A tryptophan in a loop marks this site on the HIRAN protein of a Porticoccaceae bacterium, alongside several tyrosines and a scattering of acidic side chains. The binder is a nanobody, numbered sequentially along its chain. Structures and outcomes alike are computed predictions, with nothing measured in the lab.

Target sequence: MAQLMKRRDFINNLLVLPVLGFFPAGQPVVKPTTDQTGDLLLQETPIAGFHYYDGEIIFYDLYSGMALELRREPDNRKDSNAIEIYCPLGKLGYVPRAANTTLAQMMDRGIALKAELTQVKESIDTWEMARFKVWV

Starting nanobody: QVQLQESGGGLVQAGGSLRLSCAASGSTSSIPAMGWYRQAPGKQRELLASITLRNRASYADSVKDRFTISRDNAKNTVYLQINSLKPEDTAVYYCNSEVAGPLDPGDTYWGQGTQVTVSS

Here is the predicted structure of the unmutated complex.
Amino acid sequence: MAQLMKRRDFINNLLVLPVLGFFPAGQPVVKPTTDQTGDLLLQETPIAGFHYYDGEIIFYDLYSGMALELRREPDNRKDSNAIEIYCPLGKLGYVPRAANTTLAQMMDRGIALKAELTQVKESIDTWEMARFKVWV
Amino acid sequence: QVQLQESGGGLVQAGGSLRLSCAASGSTSSIPAMGWYRQAPGKQRELLASITLRNRASYADSVKDRFTISRDNAKNTVYLQINSLKPEDTAVYYCNSEVAGPLDPGDTYWGQGTQVTVSS
Repeated sequence: MAQLMKRRDFINNLLVLPVLGFFPAGQPVVKPTTDQTGDLLLQETPIAGFHYYDGEIIFYDLYSGMALELRREPDNRKDSNAIEIYCPLGKLGYVPRAANTTLAQMMDRGIALKAELTQVKESIDTWEMARFKVWV
Repeated sequence: QVQLQESGGGLVQAGGSLRLSCAASGSTSSIPAMGWYRQAPGKQRELLASITLRNRASYADSVKDRFTISRDNAKNTVYLQINSLKPEDTAVYYCNSEVAGPLDPGDTYWGQGTQVTVSS
């Protein structure tokens, strides 16, 4: 289990080059996207269940950039890959089922994931009211 | 499972009004979000208005001056008041519920639709 995390880190950052005073890292490493500070963006999606949980109640206290906590819920009766999303004020929902498999496997292998809100806005399309990103 | 039944459509003269209803049944869960859509023949279905569990309402720019969405949680019913109707409002009107699943939003439900016809 831990080997998958090590291999993925290996793919991202491993090539040692002998050029004097030169760092060899980065050749096999995937370049970060815009807005990354050297971290690897994994995904950005809506929050599943946002209007069922606390998001509606605390909507005006949410903001883009707010840190989120991801909690694995492997005993979830409807989805063994379930990942809950919390902010300091409450539960916002879940990582969408269609996008949770890789994240769940990474978390089950001890990889620490970071998450934050990227979009909080009034919208006629309720799916677009809250979006979040996940990175390592 | 949640079932949705629209009513309140019909034939109306331009400038008139109708009140559409969408009644939800068949679930003990709350309905955290509902939307009203319409589709005219040969057109894409468009989202007109939405309302959340705590009465947060939103509207498409094309209708926000004439349409009002509201809900009655005791009756599990959402309404769309449509005023100052124009012939271009002629369409089948549908309600859609984003489902309150126990643990995640897995399902959406559509009603059968109610015809609104606006004559000149």

At the outset, the binder's CDR1 rests against target His51 and Tyr52, while CDR2 reaches Glu56, Ile57 and Ile124. Framework Leu47 lies against target Ile124 and Asp125, and CDR3 contacts Trp127 and Tyr53. Every mutation is in the binder and is compared with the current lead, initially this starting design.

Under Pro102→Phe, predicted binding is worse. This CDR3 proline only grazes target Tyr52 and Tyr53. An aromatic ring might seem a natural partner for them, but the variant has no reliable pose, perhaps because the loop depends on proline's constrained backbone.

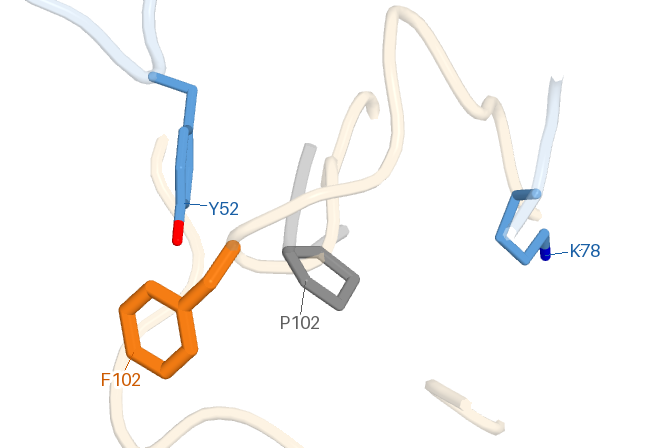
Pro102→Phe near target Tyr52 and Lys78, with the old side chain in gray, the new one in orange and target residues in blue. Throughout, dashed lines are the polar contacts of just the one model drawn; the text counts only contacts that most of the models share.

Gly101→Phe is predicted to be detrimental to binding. The glycine, also in CDR3, brushes target Tyr52, and with phenylalanine the complex cannot be placed confidently. The loop may lack room for a ring, or may need a bend that glycine makes easily.

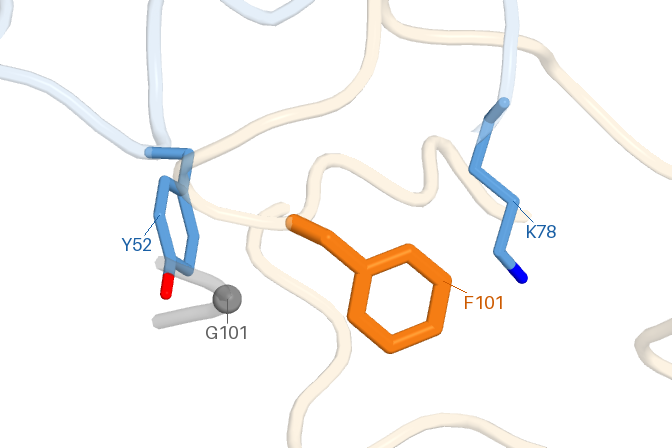
Gly101→Phe beside target Tyr52 and Lys78.

Ala100→Gly likely favors complex formation and becomes the current lead. Either residue makes only glancing contact with target Tyr52. The gain appears in CDR2, where binder Arg56 now forms a salt bridge with target Glu56 and leans on Met129. Removing a methyl group from CDR3 may let the whole nanobody settle differently.

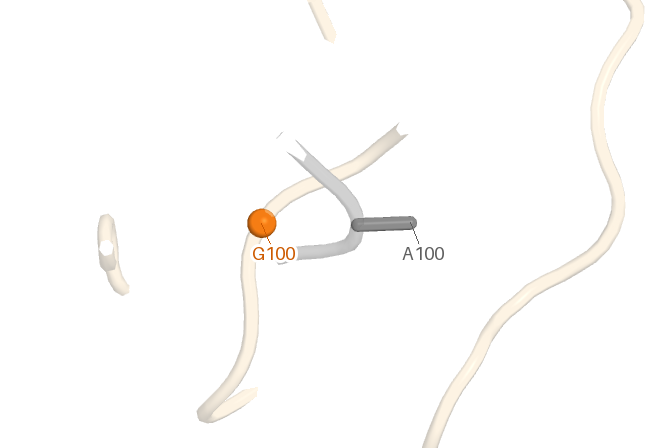
Ala100→Gly, with the old binder laid onto the new pose and no target residue close enough to draw.

Consider Gly106→Asn. Relative to the current lead, predicted affinity is sharply lowered. This CDR3 glycine skims target Ala48 and Arg97, whereas the asparagine variant finds no dependable pose. So light a contact may still leave little space for a side chain.

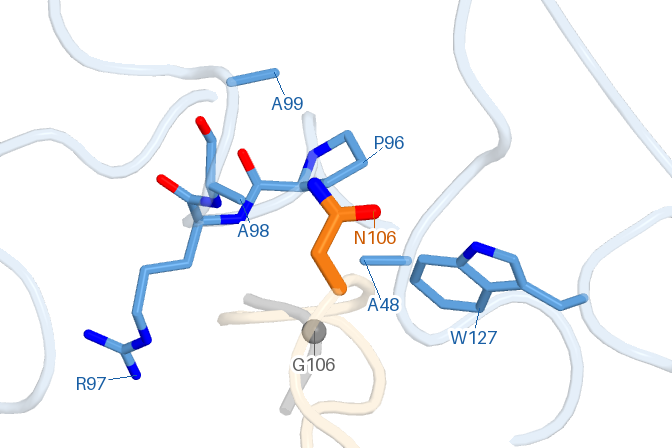
Gly106→Asn laid onto the earlier pose, near target Ala48, Pro96, Arg97 and Trp127.

With Glu98→Phe, modelled binding is far worse. The CDR3 glutamate lies against target Trp127, but offering that tryptophan an aromatic neighbor yields no convincing complex. The spot may require a slimmer, polar side chain.

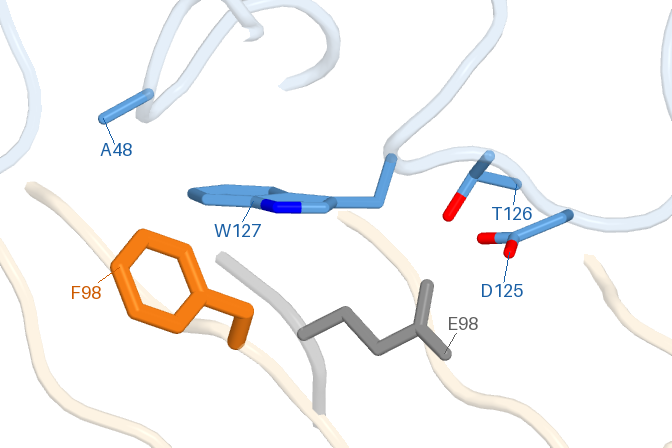
Glu98→Phe laid onto the earlier pose, by target Ala48, Asp125, Thr126 and Trp127.

Pro102→Arg is likely highly detrimental to binding. In the current lead, the proline sits against target Tyr52. Arginine can stack on aromatic rings, yet here the pose becomes uncertain, again suggesting that proline's compact, rigid shape matters.

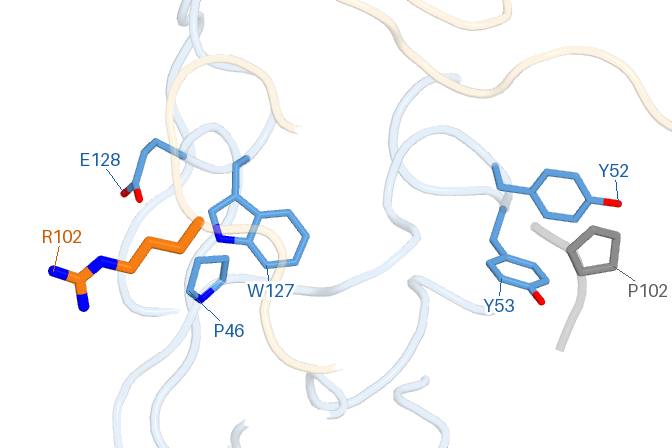
Pro102→Arg laid onto the earlier pose, with target Tyr52, Tyr53, Trp127 and Glu128.

Arg56→Glu is expected to strongly disfavor complex formation. In the current lead, this CDR2 arginine pairs with target Glu56 and Glu122 and contacts Met129. After the charge reversal no trustworthy pose remains, plausibly because repulsion replaces attraction.

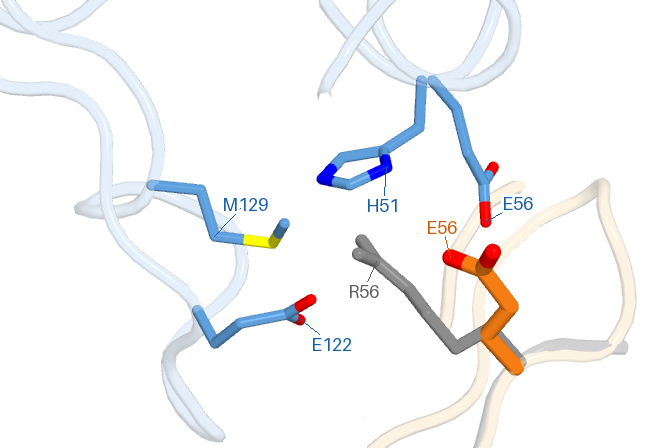
Arg56→Glu laid onto the earlier pose, among target His51, Glu56, Glu122 and Met129.

Consider Arg56→Tyr. Computed affinity is lowered. Tyrosine rests against target Glu56 but cannot replace the salt bridges, and the Met129 contact goes too. The pose shifts, and binder Arg54 loses its hydrogen bond to the backbone of target His51. Both replacements point to a preference for positive charge, with a neutral residue costing less than an acidic one.

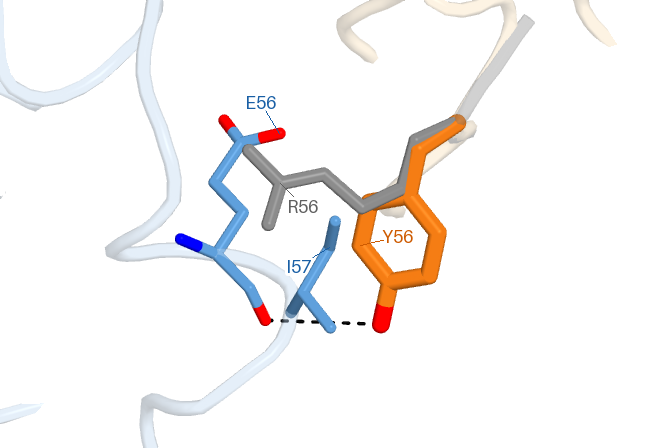
Arg56→Tyr near target Glu56 and Ile57, with the old binder laid onto the new pose.

Under Ser50→Trp, predicted binding is much worse. This CDR2 serine nestles against target Ile124 and hydrogen-bonds to its backbone. Tryptophan gives no well-defined complex, probably because it is too large for such a close approach.

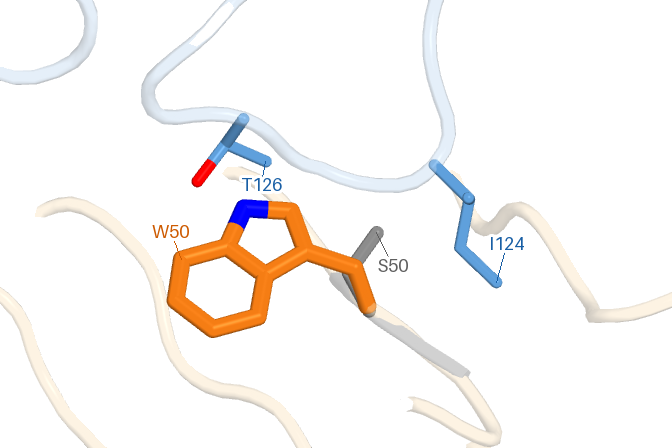
Ser50→Trp laid onto the earlier pose, next to target Ile124 and Thr126.

Ser50→Asp is likely very detrimental to binding. The serine's hold on target Ile124 again gives way to an unresolved pose. Aspartate is fairly small, so bulk may not be the whole story: it lacks the hydroxyl's ability to donate a hydrogen bond and brings negative charge toward target Asp125.

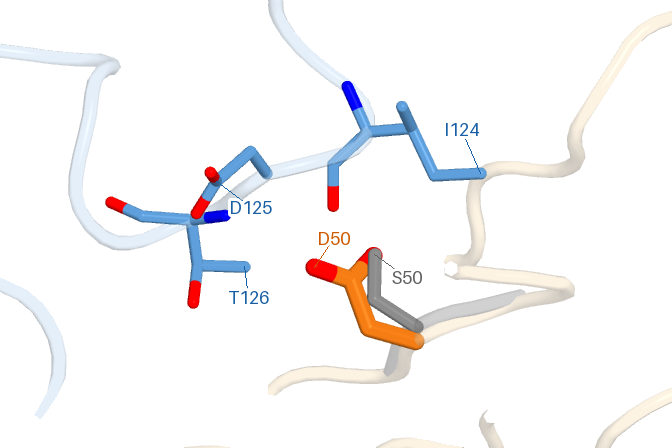
Ser50→Asp laid onto the earlier pose, next to target Ile124, Asp125 and Thr126.

Pro102→Ser is predicted to disfavor complex formation heavily. Proline's contact with target Tyr52 gives way to a complex with no reliable arrangement. Since a small residue fares poorly too, loss of the ring is a likelier common cause than crowding.

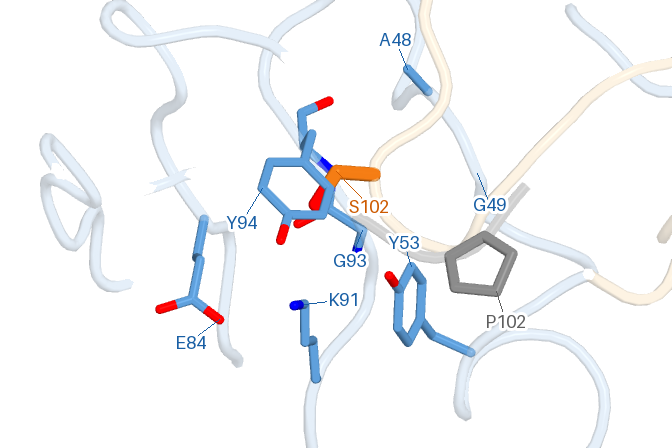
Pro102→Ser laid onto the earlier pose, with target Ala48, Gly49, Tyr53 and Tyr94.

Consider Val99→Pro. Predicted affinity is raised, and the current lead now carries Val99→Pro + Ala100→Gly. The CDR3 valine has no consistent target contact, whereas proline lies against target Trp127 and makes a backbone-to-backbone hydrogen bond with Gly49. Binder Glu98 gains contact with target Thr126, while binder Ala33 and Ser50 lose their packing against Thr126 and Ile124, respectively. Proline rings suit aromatic faces, and this one may also hold its carbonyl in position for the new bond.

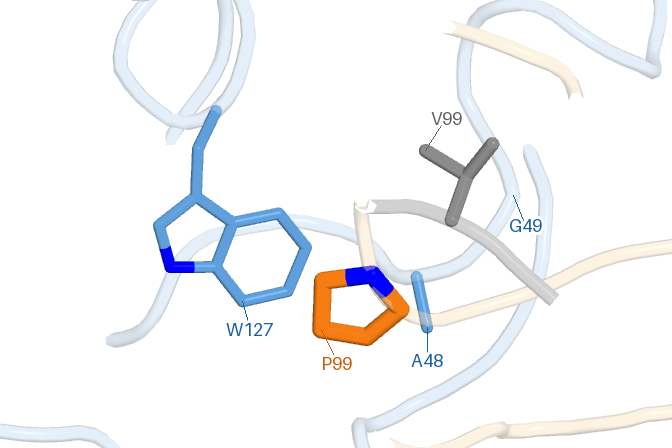
Val99→Pro beside target Ala48, Gly49 and Trp127.

With Pro102→Leu, modelled binding is worse. Leucine keeps proline's contact with target Tyr52, and binder Arg54 even gains a hydrogen bond to the backbone of target Tyr53. The contacts do not explain the decline, though all four replacements at this position fit a role for proline in shaping the loop.

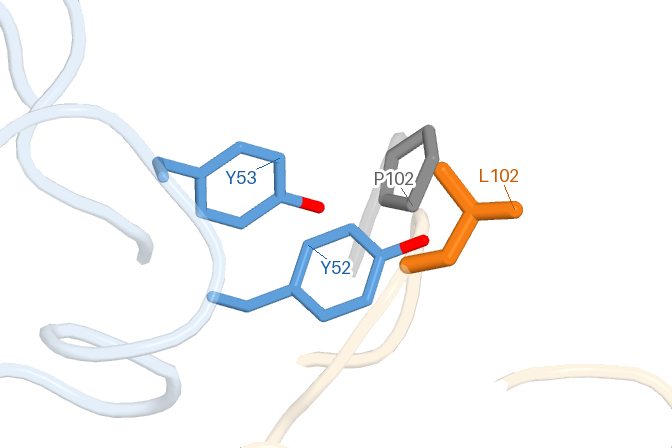
Pro102→Leu beside target Tyr52 and Tyr53.

Gly106→Arg is expected to be severely detrimental to binding. Glycine just brushes target Arg97, whereas arginine lies against Trp127 in a shifted pose. Binder Arg54, Arg56 and Glu98 pick up contacts with target Glu56, Tyr60 and Gly49, respectively. However, Glu98 loses its hydrogen bond to target Thr126, and binder Leu53 and Arg54 come away from target Tyr52 and Ile57. As with asparagine, adding a side chain here seems to disturb the fit.

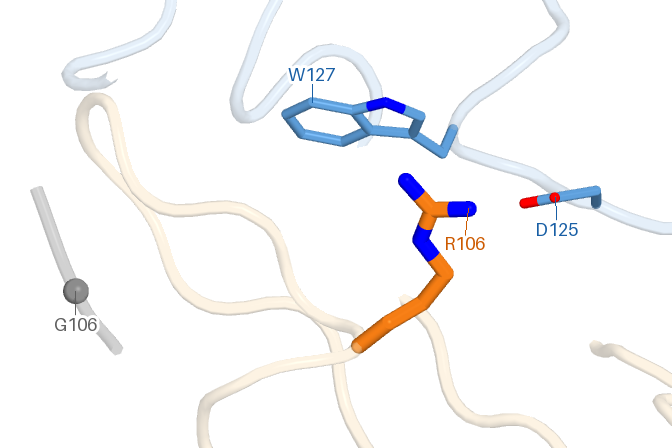
Gly106→Arg near target Asp125 and Trp127, with the old binder laid onto the new pose.

Ser58→Lys likely favors complex formation and joins the current lead. This CDR2 serine touches only target Ile124. Lysine keeps that contact, extends along Ser123 and forms a salt bridge with Glu122, while binder Arg56 adds packing against target Glu56. A long aliphatic stem with a positive tip appears well matched to a hydrophobic residue beside an acidic one.

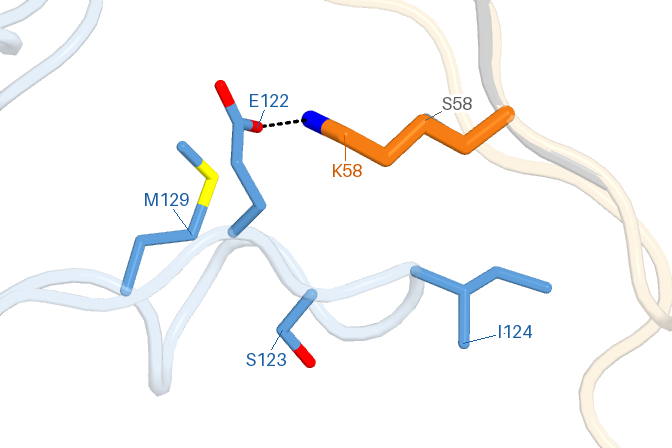
Ser58→Lys by target Glu122, Ser123, Ile124 and Met129, with the old binder laid onto the new pose.

Consider Gly100→Thr. Computed affinity is greatly lowered. Glycine skims target Ala48 and Gly49, while threonine grazes Tyr52 instead. Binder Pro99 and Gly101 lose their backbone hydrogen bonds to target Gly49 and Tyr53, and Glu98 loses packing against Thr126. New contacts from binder Ser50, Pro102 and Pro105 to target Ile124, Tyr53 and Arg97 evidently do not compensate. Since glycine also outperforms alanine, this turn probably works best without a side chain.

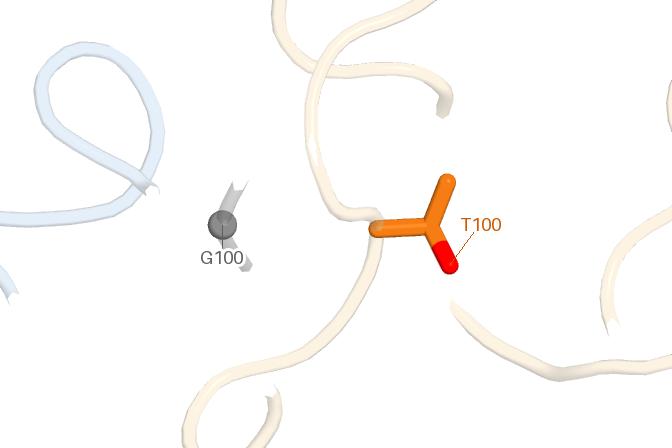
Gly100→Thr, with the old binder laid onto the new pose and no target residue near enough to draw.

The best design overall is Ser58→Lys + Val99→Pro + Ala100→Gly. It is predicted to bind far better than the start, and its interface is modelled with confidence.

Final sequence: QVQLQESGGGLVQAGGSLRLSCAASGSTSSIPAMGWYRQAPGKQRELLASITLRNRAKYADSVKDRFTISRDNAKNTVYLQINSLKPEDTAVYYCNSEPGGPLDPGDTYWGQGTQVTVSS

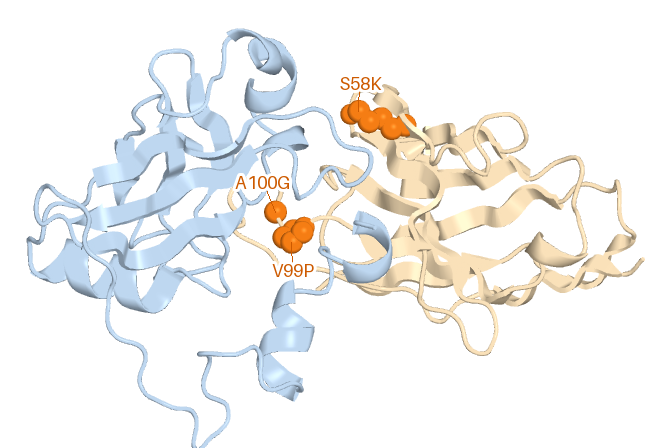
The whole final complex, with the target in pale blue, the binder in pale orange and side chains that differ from the start as orange spheres.

The predictions favor a positively charged CDR2, with binder Arg54 and Arg56 pairing with target Glu56 and Lys58 reaching Glu122. Binder Ser50 does best as a small hydroxyl residue at the backbone of target Ile124. In CDR3, they favor Glu98 hydrogen-bonding to target His51 and Thr126, Pro99 against Trp127, Pro102 against Tyr52, and glycines at 100, 101 and 106. Binder Pro32 on target His51 and Tyr52, Leu103 bonding to Tyr53 and Asn76, and Asp107 paired with Arg97 also support the modelled interface, though no step tests them.

The predictions argue against acidic residues at binder positions 50 and 56, replacing Pro102, or filling the glycine positions. Every aromatic substitution tried fares worse, despite the site's own rings. On this evidence, the target favors a closely fitting loop of prolines and glycines, flanked by basic side chains that reach its glutamates.